A phenylalanine on a strand next to a helix marks the binding site on the target, a homing endonuclease. The binder is a 92-residue minibinder. All structures and effects described here are computed, not measured.

Target sequence: MLTQKELKSLLSYNADSGVFKWLVNKSISVKKGDVAGRKNKSNHITIMINGVRYQASHLAWLYVKGEMPSKAIDHINGIRSDNRIVNLREATLSQNAMNRIKAANNTSGYKGVSFHKQSGKWQASIKIDGKQKYLGLFSSPRQAHNAYVNAAKVIFGEFSRFC

Starting design: EIDIDDVLDFDEDDIVGVQIIDFGKKMMGLMVTLEKDDSVSTFLLTKNKDEDTFTNIYVAVSKNGKSLFKKLTKKEAKKVYKKLMKAAEKFQ

Co-folded model of the target and the binder:
Amino acid sequence: MLTQKELKSLLSYNADSGVFKWLVNKSISVKKGDVAGRKNKSNHITIMINGVRYQASHLAWLYVKGEMPSKAIDHINGIRSDNRIVNLREATLSQNAMNRIKAANNTSGYKGVSFHKQSGKWQASIKIDGKQKYLGLFSSPRQAHNAYVNAAKVIFGEFSRFC
Amino acid sequence: EIDIDDVLDFDEDDIVGVQIIDFGKKMMGLMVTLEKDDSVSTFLLTKNKDEDTFTNIYVAVSKNGKSLFKKLTKKEAKKVYKKLMKAAEKFQ
């Protein structure tokens, strides 16, 4: 397991930029002073250390806090390549999904919508009388939100007939 | 604009969710949610708990930034009643 001491012997971290630089020569193409890491397809920065690939967000957490994060790391501004420590927080998978929804949408995040990782679709649900009711899995966060709005209209709109 | 006849013309495969709604007192509902290419439709069928058949059907539709909410007429309800009830049985 990579320790903070080992990490600090290999890389320097600048908290103001969120950037790691190599303190050692690793190969012909990795020289002391070079910026460490590459952006992957998910826009996360990853760094290869001793044959193991780490997210730079996890390394920043280890570097500053002394321990690896115990939960998923959330980028507060939604920019996955911005690994300044002030932009990082530990989060549940639900919180990460809601942040992605808010980043994909206009101004207010979508109430009742979460990303369903297993299906790759967007789940909608609504709370009725203290109980969460599943509405379905949708092809987009907007479609899931529309389902939430529709459900609210049919259940809570024009409710004189039930009250 | 949203054409109600297009809304009522759906396949069982468009259904993505079915939920029973308890309104507490003597009323209950069946909520059926559909997704088509660029629209989402939600039907709510309501009845008294001591009755065998649902007496009212409401629909809310979101399509291309537009919305529709209405109580279905008897004619409109007849078009969809069997299909909604059959789908509810399959989702259970």
């Amino acid at each position: 397991m990579l320790t903070q001491k080992e990490l600090k012997s290999l890389l320097s971290y600048n908290a103001d930029s969120g950037v790691f630089k190599w303190l050692v020569n690793k190969s012909i193409s990795v020289k002391k002073g070079d910026v460490a890491g590459r952006k992957n397809k998910s826009n996360h920065i990853t760094i290869m250390i001793n044959g193991v690939r780490y997210q730079a967000s996890h390394l920043a957490w280890l570097y500053v806090k002394g321990e690896m994060p115990s939960k998923a790391i959330d980028h507060i501004n939604g920019i996955r390549s911005d690994n300044r420590i002030v932009n990082l927080r530990e989060a549940t998978l639900s919180q990460n999904a809601m942040n992605r929804i808010k980043a994909a949408n206009n101004t207010s995040g979508y109430k009742g919508v979460s990303f369903h990782k297993q299906s790759g679709k967007w789940q909608a649900s609504i709370k009725i009388d203290g109980k969460q009711k599943y509405l379905g899995l949708f092809s987009s966060p907007r479609q899931a939100h529309n389902a939430y709005v529709n459900a609210a209209k049919v259940i809570f709109g024009e409710f004189s007939r039930f009250c | 604009e949203i054409d109600i006849d297009d809304v009522l013309d759906f396949d069982e495969d468009d259904i993505v969710g079915v939920q029973i709604i308890d309104f507490g007192k003597k009323m209950m509902g069946l909520m059926v949610t559909l997704e088509k290419d660029d629209s989402v439709s939600t039907f709510l069928l309501t009845k008294n708990k001591d009755e065998d058949t649902f007496t009212n059907i409401y629909v809310a539709v979101s399509k291309n930034g537009k919305s529709l909410f209405k109580k279905l007429t008897k004619k409109e309800a007849k078009k969809v009643y069997k299909k909604l009830m059959k789908a509810a049985e399959k989702f259970q």

In the starting model, binder Val16, Thr33, Glu35 and Val40 surround that residue, target Phe138. The binder's first strand hydrogen-bonds to target Lys133 and Tyr134, and later strands cover the target helix from Gln143 to Ile155. Each round is built on, and compared with, the best design so far.

## Round 1

Predicted binding under G17S, N56H and S62I is improved, and all three are carried forward. Where Gly17 only grazed target Leu135, Ser17 packs against Tyr134 and Leu135 and hydrogen-bonds to the Leu135 backbone. Ile62 trades serine's hydrogen bond with target Asn150 for packing across Asn146, Val149 and Asn150, while His56 makes no lasting contact. The added packing plausibly helps, but the pose also shifts and no substitution is isolated.

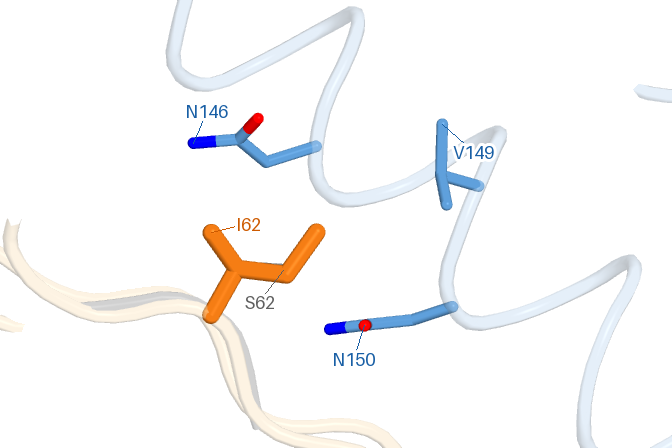
S62I beside target Asn146, Val149 and Asn150, with the old side chain gray, the new one orange and target residues blue. Each close-up shows one of several predicted models, with close polar atoms joined by dashes; the discussion ignores those that don't recur across predictions.

## Round 2

With S17K, F23Y and A60S in the binder, predicted affinity falls sharply, and no reliable pose emerges. Lysine may be too long for Ser17's place against the target strand. The other two substitutions add hydroxyls where Phe23 met target Ile155 and Phe159 and where Ala60 met Asn150 and Lys153.

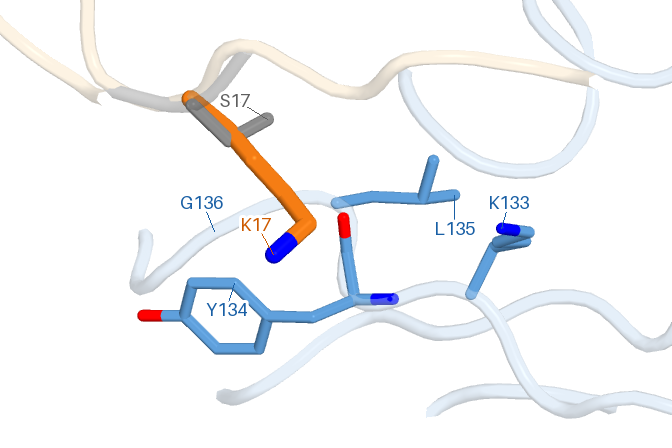
S17K laid onto the earlier pose, near target Lys133 to Gly136.

## Round 3

V16L, T33N and V61A seem to enhance computed affinity and are kept. On the binder's first strand, Leu16 retains valine's contact with target Phe138 but not with Gly136. On the second, Asn33 packs against Leu135 instead of Phe138. Position 61 still only brushes target Asn150, and binder Lys36 loses a backbone hydrogen bond to Gln143. These contacts do not explain the gain.

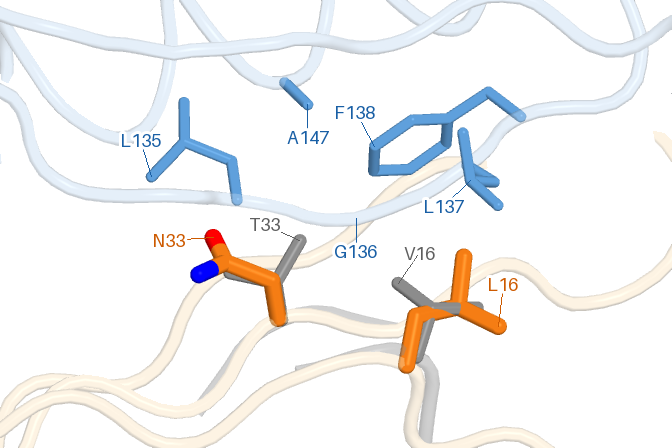
V16L and T33N near target Leu135, Phe138 and Ala147.

## Round 4

In this model, S17D, S39L, L44V and I62W appear to leave the binder far worse at binding, with no dependable pose. Tryptophan may crowd the target helix where Ile62 sat, and valine may fall short of Leu44's contacts with Val154 and Ile155. Asp17 also brings a charge next to target Leu135, whereas Ser39 had little contact to lose.

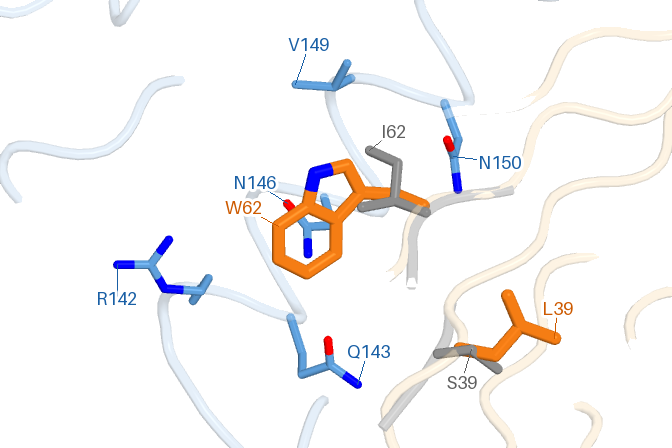
I62W and S39L laid onto the earlier pose, near target Gln143, Asn146, Val149 and Asn150.

## Round 5

Predicted binding under F23Y, N33H and D37E is greatly impaired. Tyr23, in a binder loop, loses phenylalanine's packing against target Ile155. His33 still meets target Leu135, but binder Ser17 and Met31 no longer pack there, and Glu37 stays peripheral. The hydrophobic contacts appear to loosen, perhaps because of the added hydroxyl or the larger residue at 33.

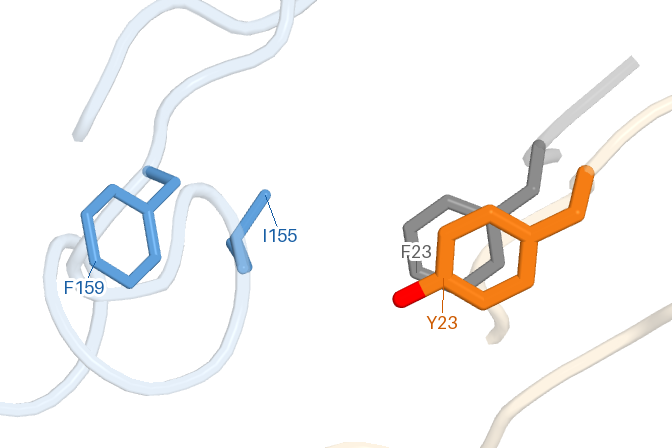
F23Y near target Ile155 and Phe159.

## Round 6

When I20T, N33V, A60S and I62S enter the binder, predicted affinity falls. Thr20 and Val33 keep their predecessors' contacts. Ser60 and Ser62 each hydrogen-bond to target Asn150, but position 62 loses Val149, and binder Glu35 loses its bond to the Ser139 backbone. The new polar contacts apparently do not compensate.

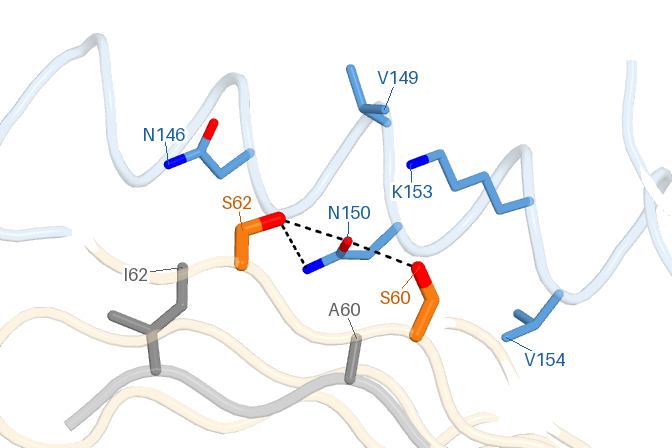
A60S and I62S near target Asn146, Val149, Asn150 and Lys153.

## Round 7

F23L, V59I and F69P seem to diminish computed affinity. Leu23 scarcely reaches target Ile155, and position 59 remains marginal. Pro69 gives up phenylalanine's packing on target Lys153 and Val154 and may distort its own strand. The pose shifts, and new salt bridges from binder Asp11 and Glu12 to target Lys41 and Arg38 do not rescue it.

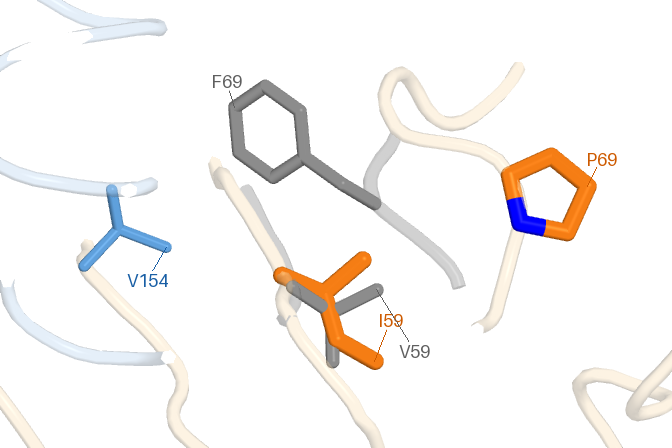
F69P and V59I near target Val154, with the old binder laid onto the new pose.

## Round 8

In this model, M31S, E35D and F69L appear to weaken binding severely, leaving no trustworthy pose. All three shrink a contacting side chain. Met31 covered target Leu135, Ala151 and Ile155, and Phe69 covered Lys153 and Val154. Glu35 hydrogen-bonded to target Ser139 and Gln143, which aspartate may be too short to reach.

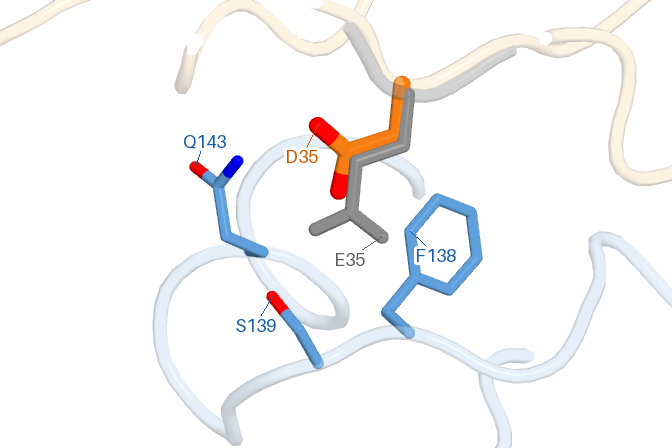
E35D laid onto the earlier pose, near target Phe138, Ser139 and Gln143.

## Round 9

Predicted binding under L34I, T42V, I62L and F69R is heavily impaired, and the pose is uncertain. Arg69 would put a positive charge beside target Lys153, a likely repulsion. Val42 and Leu62 alter side chains that packed on target Asn150, while Leu34 was hardly involved.

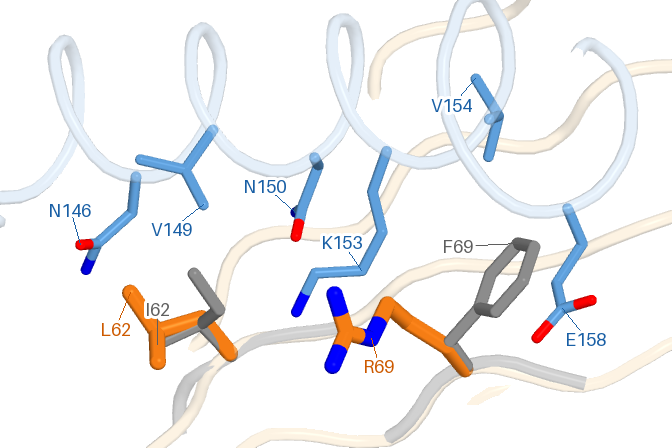
F69R and I62L laid onto the earlier pose, near target Asn150, Lys153 and Val154.

## Round 10

With E35K, D38T and S41A, predicted affinity drops steeply and no pose is reliable. Binder Asp38 and Ser41 only skimmed the target, so suspicion falls on Lys35, which cannot accept hydrogen bonds from target Ser139 and Gln143 as glutamate can.

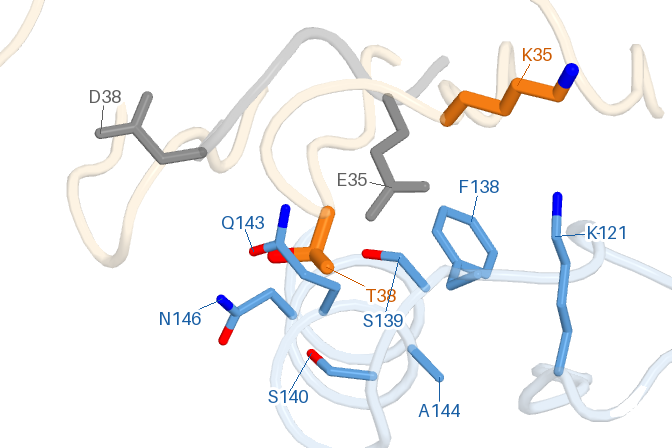
E35K and D38T laid onto the earlier pose, near target Phe138, Ser139 and Gln143.

## Round 11

E35Q, D38W and A61S seem to reduce computed affinity. Gln35 still packs on target Phe138 but loses the hydrogen bonds to Ser139 and Gln143, while positions 38 and 61 remain marginal. Because glutamine is about the size of glutamate, this suggests that the carboxylate itself matters.

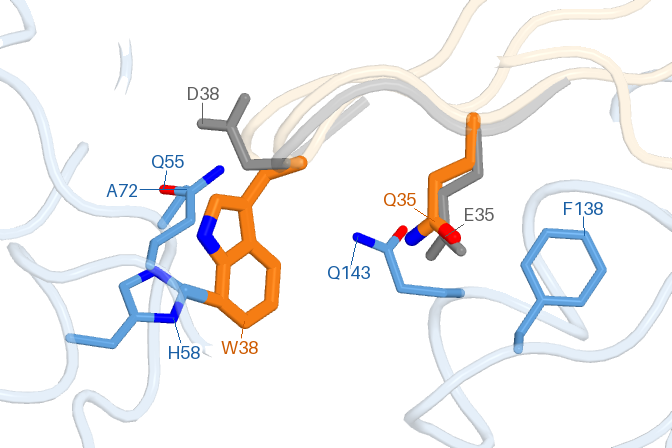
E35Q and D38W with target Phe138 and Gln143, the old binder laid onto the new pose.

## Round 12

In this model, E35L, A61T and I62S appear to make the binder much worse at binding. Leu35 keeps only packing against target Gln143, Ser62 again gives up Val149 for a hydrogen bond to Asn150, and Thr61 adds little. The pose shifts, and new contacts from binder Tyr58 to target Val154 and Glu158 evidently cannot offset the losses.

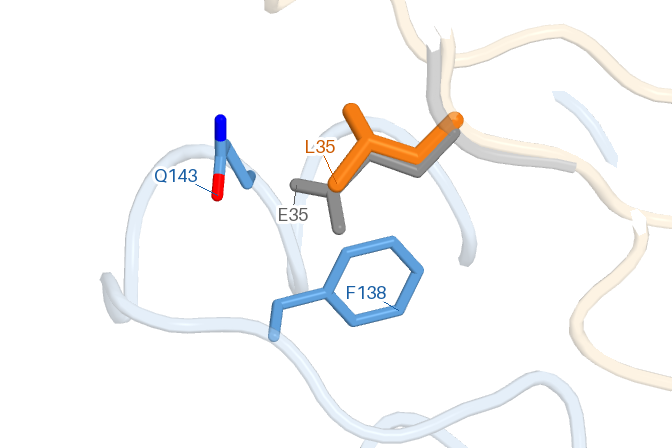
E35L near target Phe138 and Gln143, with the old binder laid onto the new pose.

## Round 13

Predicted binding under Q19E, N33T and I62T is impaired. Glu19 keeps its contacts with target Tyr134 and adds Lys133, and Thr33 stays on Leu135. Thr62, though branched like isoleucine, behaves like serine, bonding to target Asn150 and missing Val149. Binder Glu35 also loses its hydrogen bonds to Ser139, so the cause may be shared.

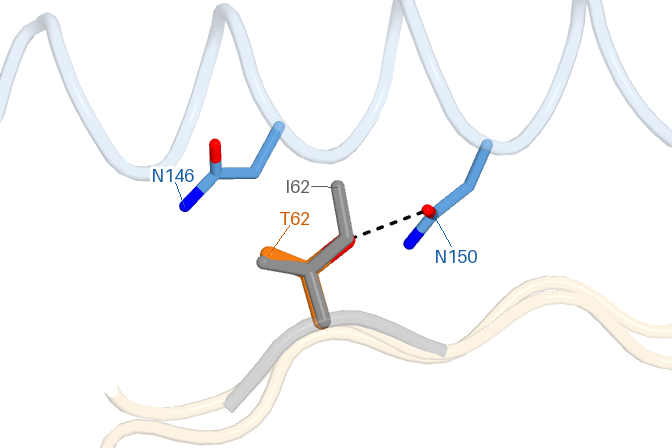
I62T near target Asn146 and Asn150, with the old binder laid onto the new pose.

## Round 14

When M31Y, E35L and I62L go in, predicted affinity falls a long way, with no credible pose. A rigid tyrosine may not fit among target Leu135, Ala151 and Ile155 as flexible methionine does. Leu35 removes the hydrogen-bonding carboxylate, and Leu62 changes the shape presented to the target helix.

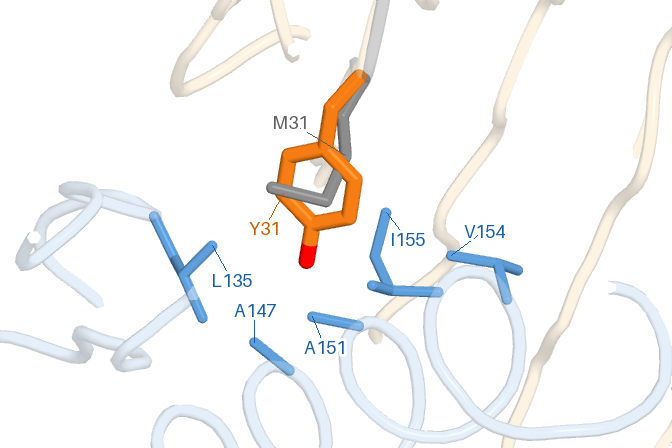
M31Y laid onto the earlier pose, near target Leu135, Ala151 and Ile155.

## Round 15

S17K, M27S, M31V and E35L seem to diminish computed affinity greatly, and the pose is again unresolved. Lys17 and Leu35 repeat substitutions from earlier unfavorable rounds, and Val31 is probably too short to span target Leu135 and Ile155. Met27 had no stable contact to lose.

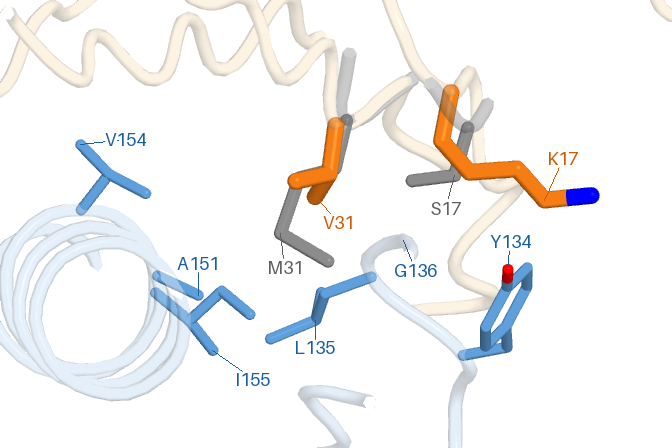
S17K and M31V near target Tyr134, Leu135, Ala151 and Ile155.

## Round 16

In this model, D6E, D13E, M27H and Y58D appear to leave the binder better at binding, and all four are retained. Neither Met27 nor Tyr58 held a lasting contact, but His27 packs on target Arg161 and Asp58 on Phe159. Binder Phe23 and Phe69 gain Arg161 and Gly157, respectively. Glu6 and Glu13 make no stable contact, so the gain probably comes from extending the interface onto the target's C-terminal loop.

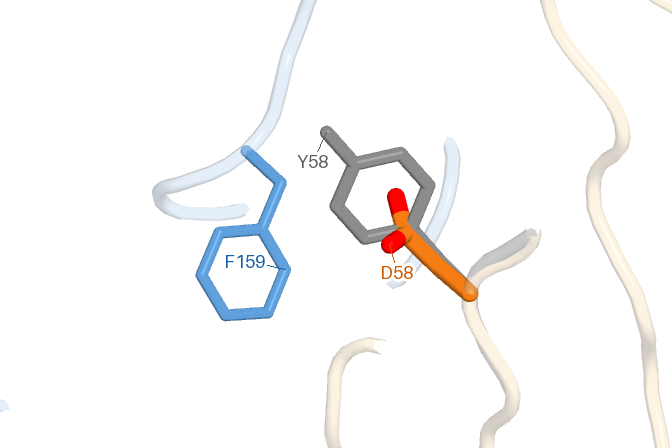
Y58D near target Phe159, with the old binder laid onto the new pose.

## Round 17

Predicted binding under Q19Y, E35N and A60H is severely impaired, without a reliable pose. Tyr19 replaces a glutamine that hydrogen-bonded to the target Tyr134 backbone, and Asn35 is shorter than glutamate and uncharged. His60 may be too bulky where alanine lay against target Asn150 and Lys153.

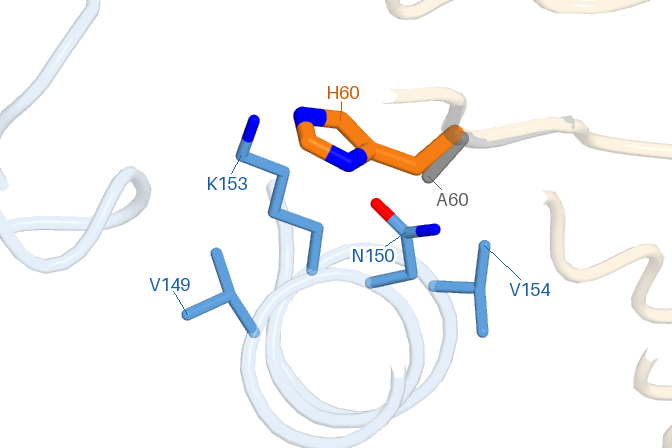
A60H laid onto the earlier pose, near target Val149, Asn150, Lys153 and Val154.

## Final design and target preferences

The best design overall combines the substitutions of rounds 1, 3 and 16. It is predicted to bind far better than the starting design, with a confidently modelled interface.

Final design: EIDIDEVLDFDEEDILSVQIIDFGKKHMGLMVNLEKDDSVSTFLLTKNKDEDTFTHIDVAAIKNGKSLFKKLTKKEAKKVYKKLMKAAEKFQ

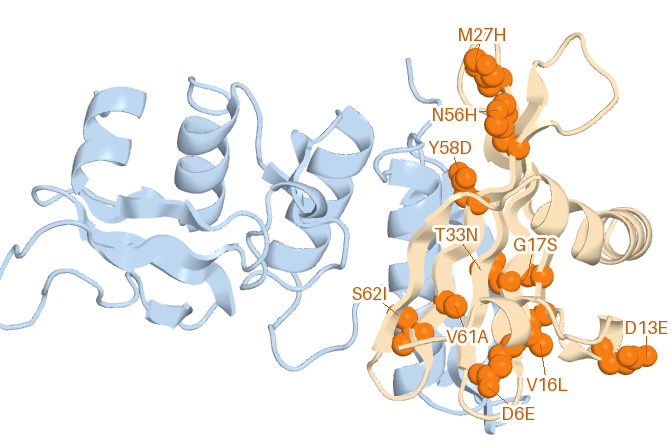
The final complex, with the target pale blue, the binder pale orange and side chains that differ from the start as orange spheres.

Because substitutions always came in groups, the preference at each position is an inference. Along the target's strand, the predictions favor a small, neutral serine at binder position 17 and a glutamate at 35, which packs on Phe138 and hydrogen-bonds to Ser139 and Gln143. Every variant that replaced this glutamate fared worse. Binder Leu16 and Val40 also pack on Phe138, while Gln19 and Ile20 bond to target Tyr134 and Lys133.

Against the target's helix, the predictions favor nonpolar side chains of matching size: flexible Met31, small Ala60, branched Ile62 reaching Val149, and Leu44 and Phe69 over Val154. Beyond the helix, they favor engaging target Phe159 and Arg161, as binder Phe23, His27, His56 and Asp58 do in the final model.

The predictions argue against charge at binder position 17, a hydroxyl at 23, shorter or aromatic residues at 31, anything larger than alanine at 60, and loss of the ring at 69. At 62, they disfavor both extra bulk and exchanging isoleucine's packing for a hydrogen bond.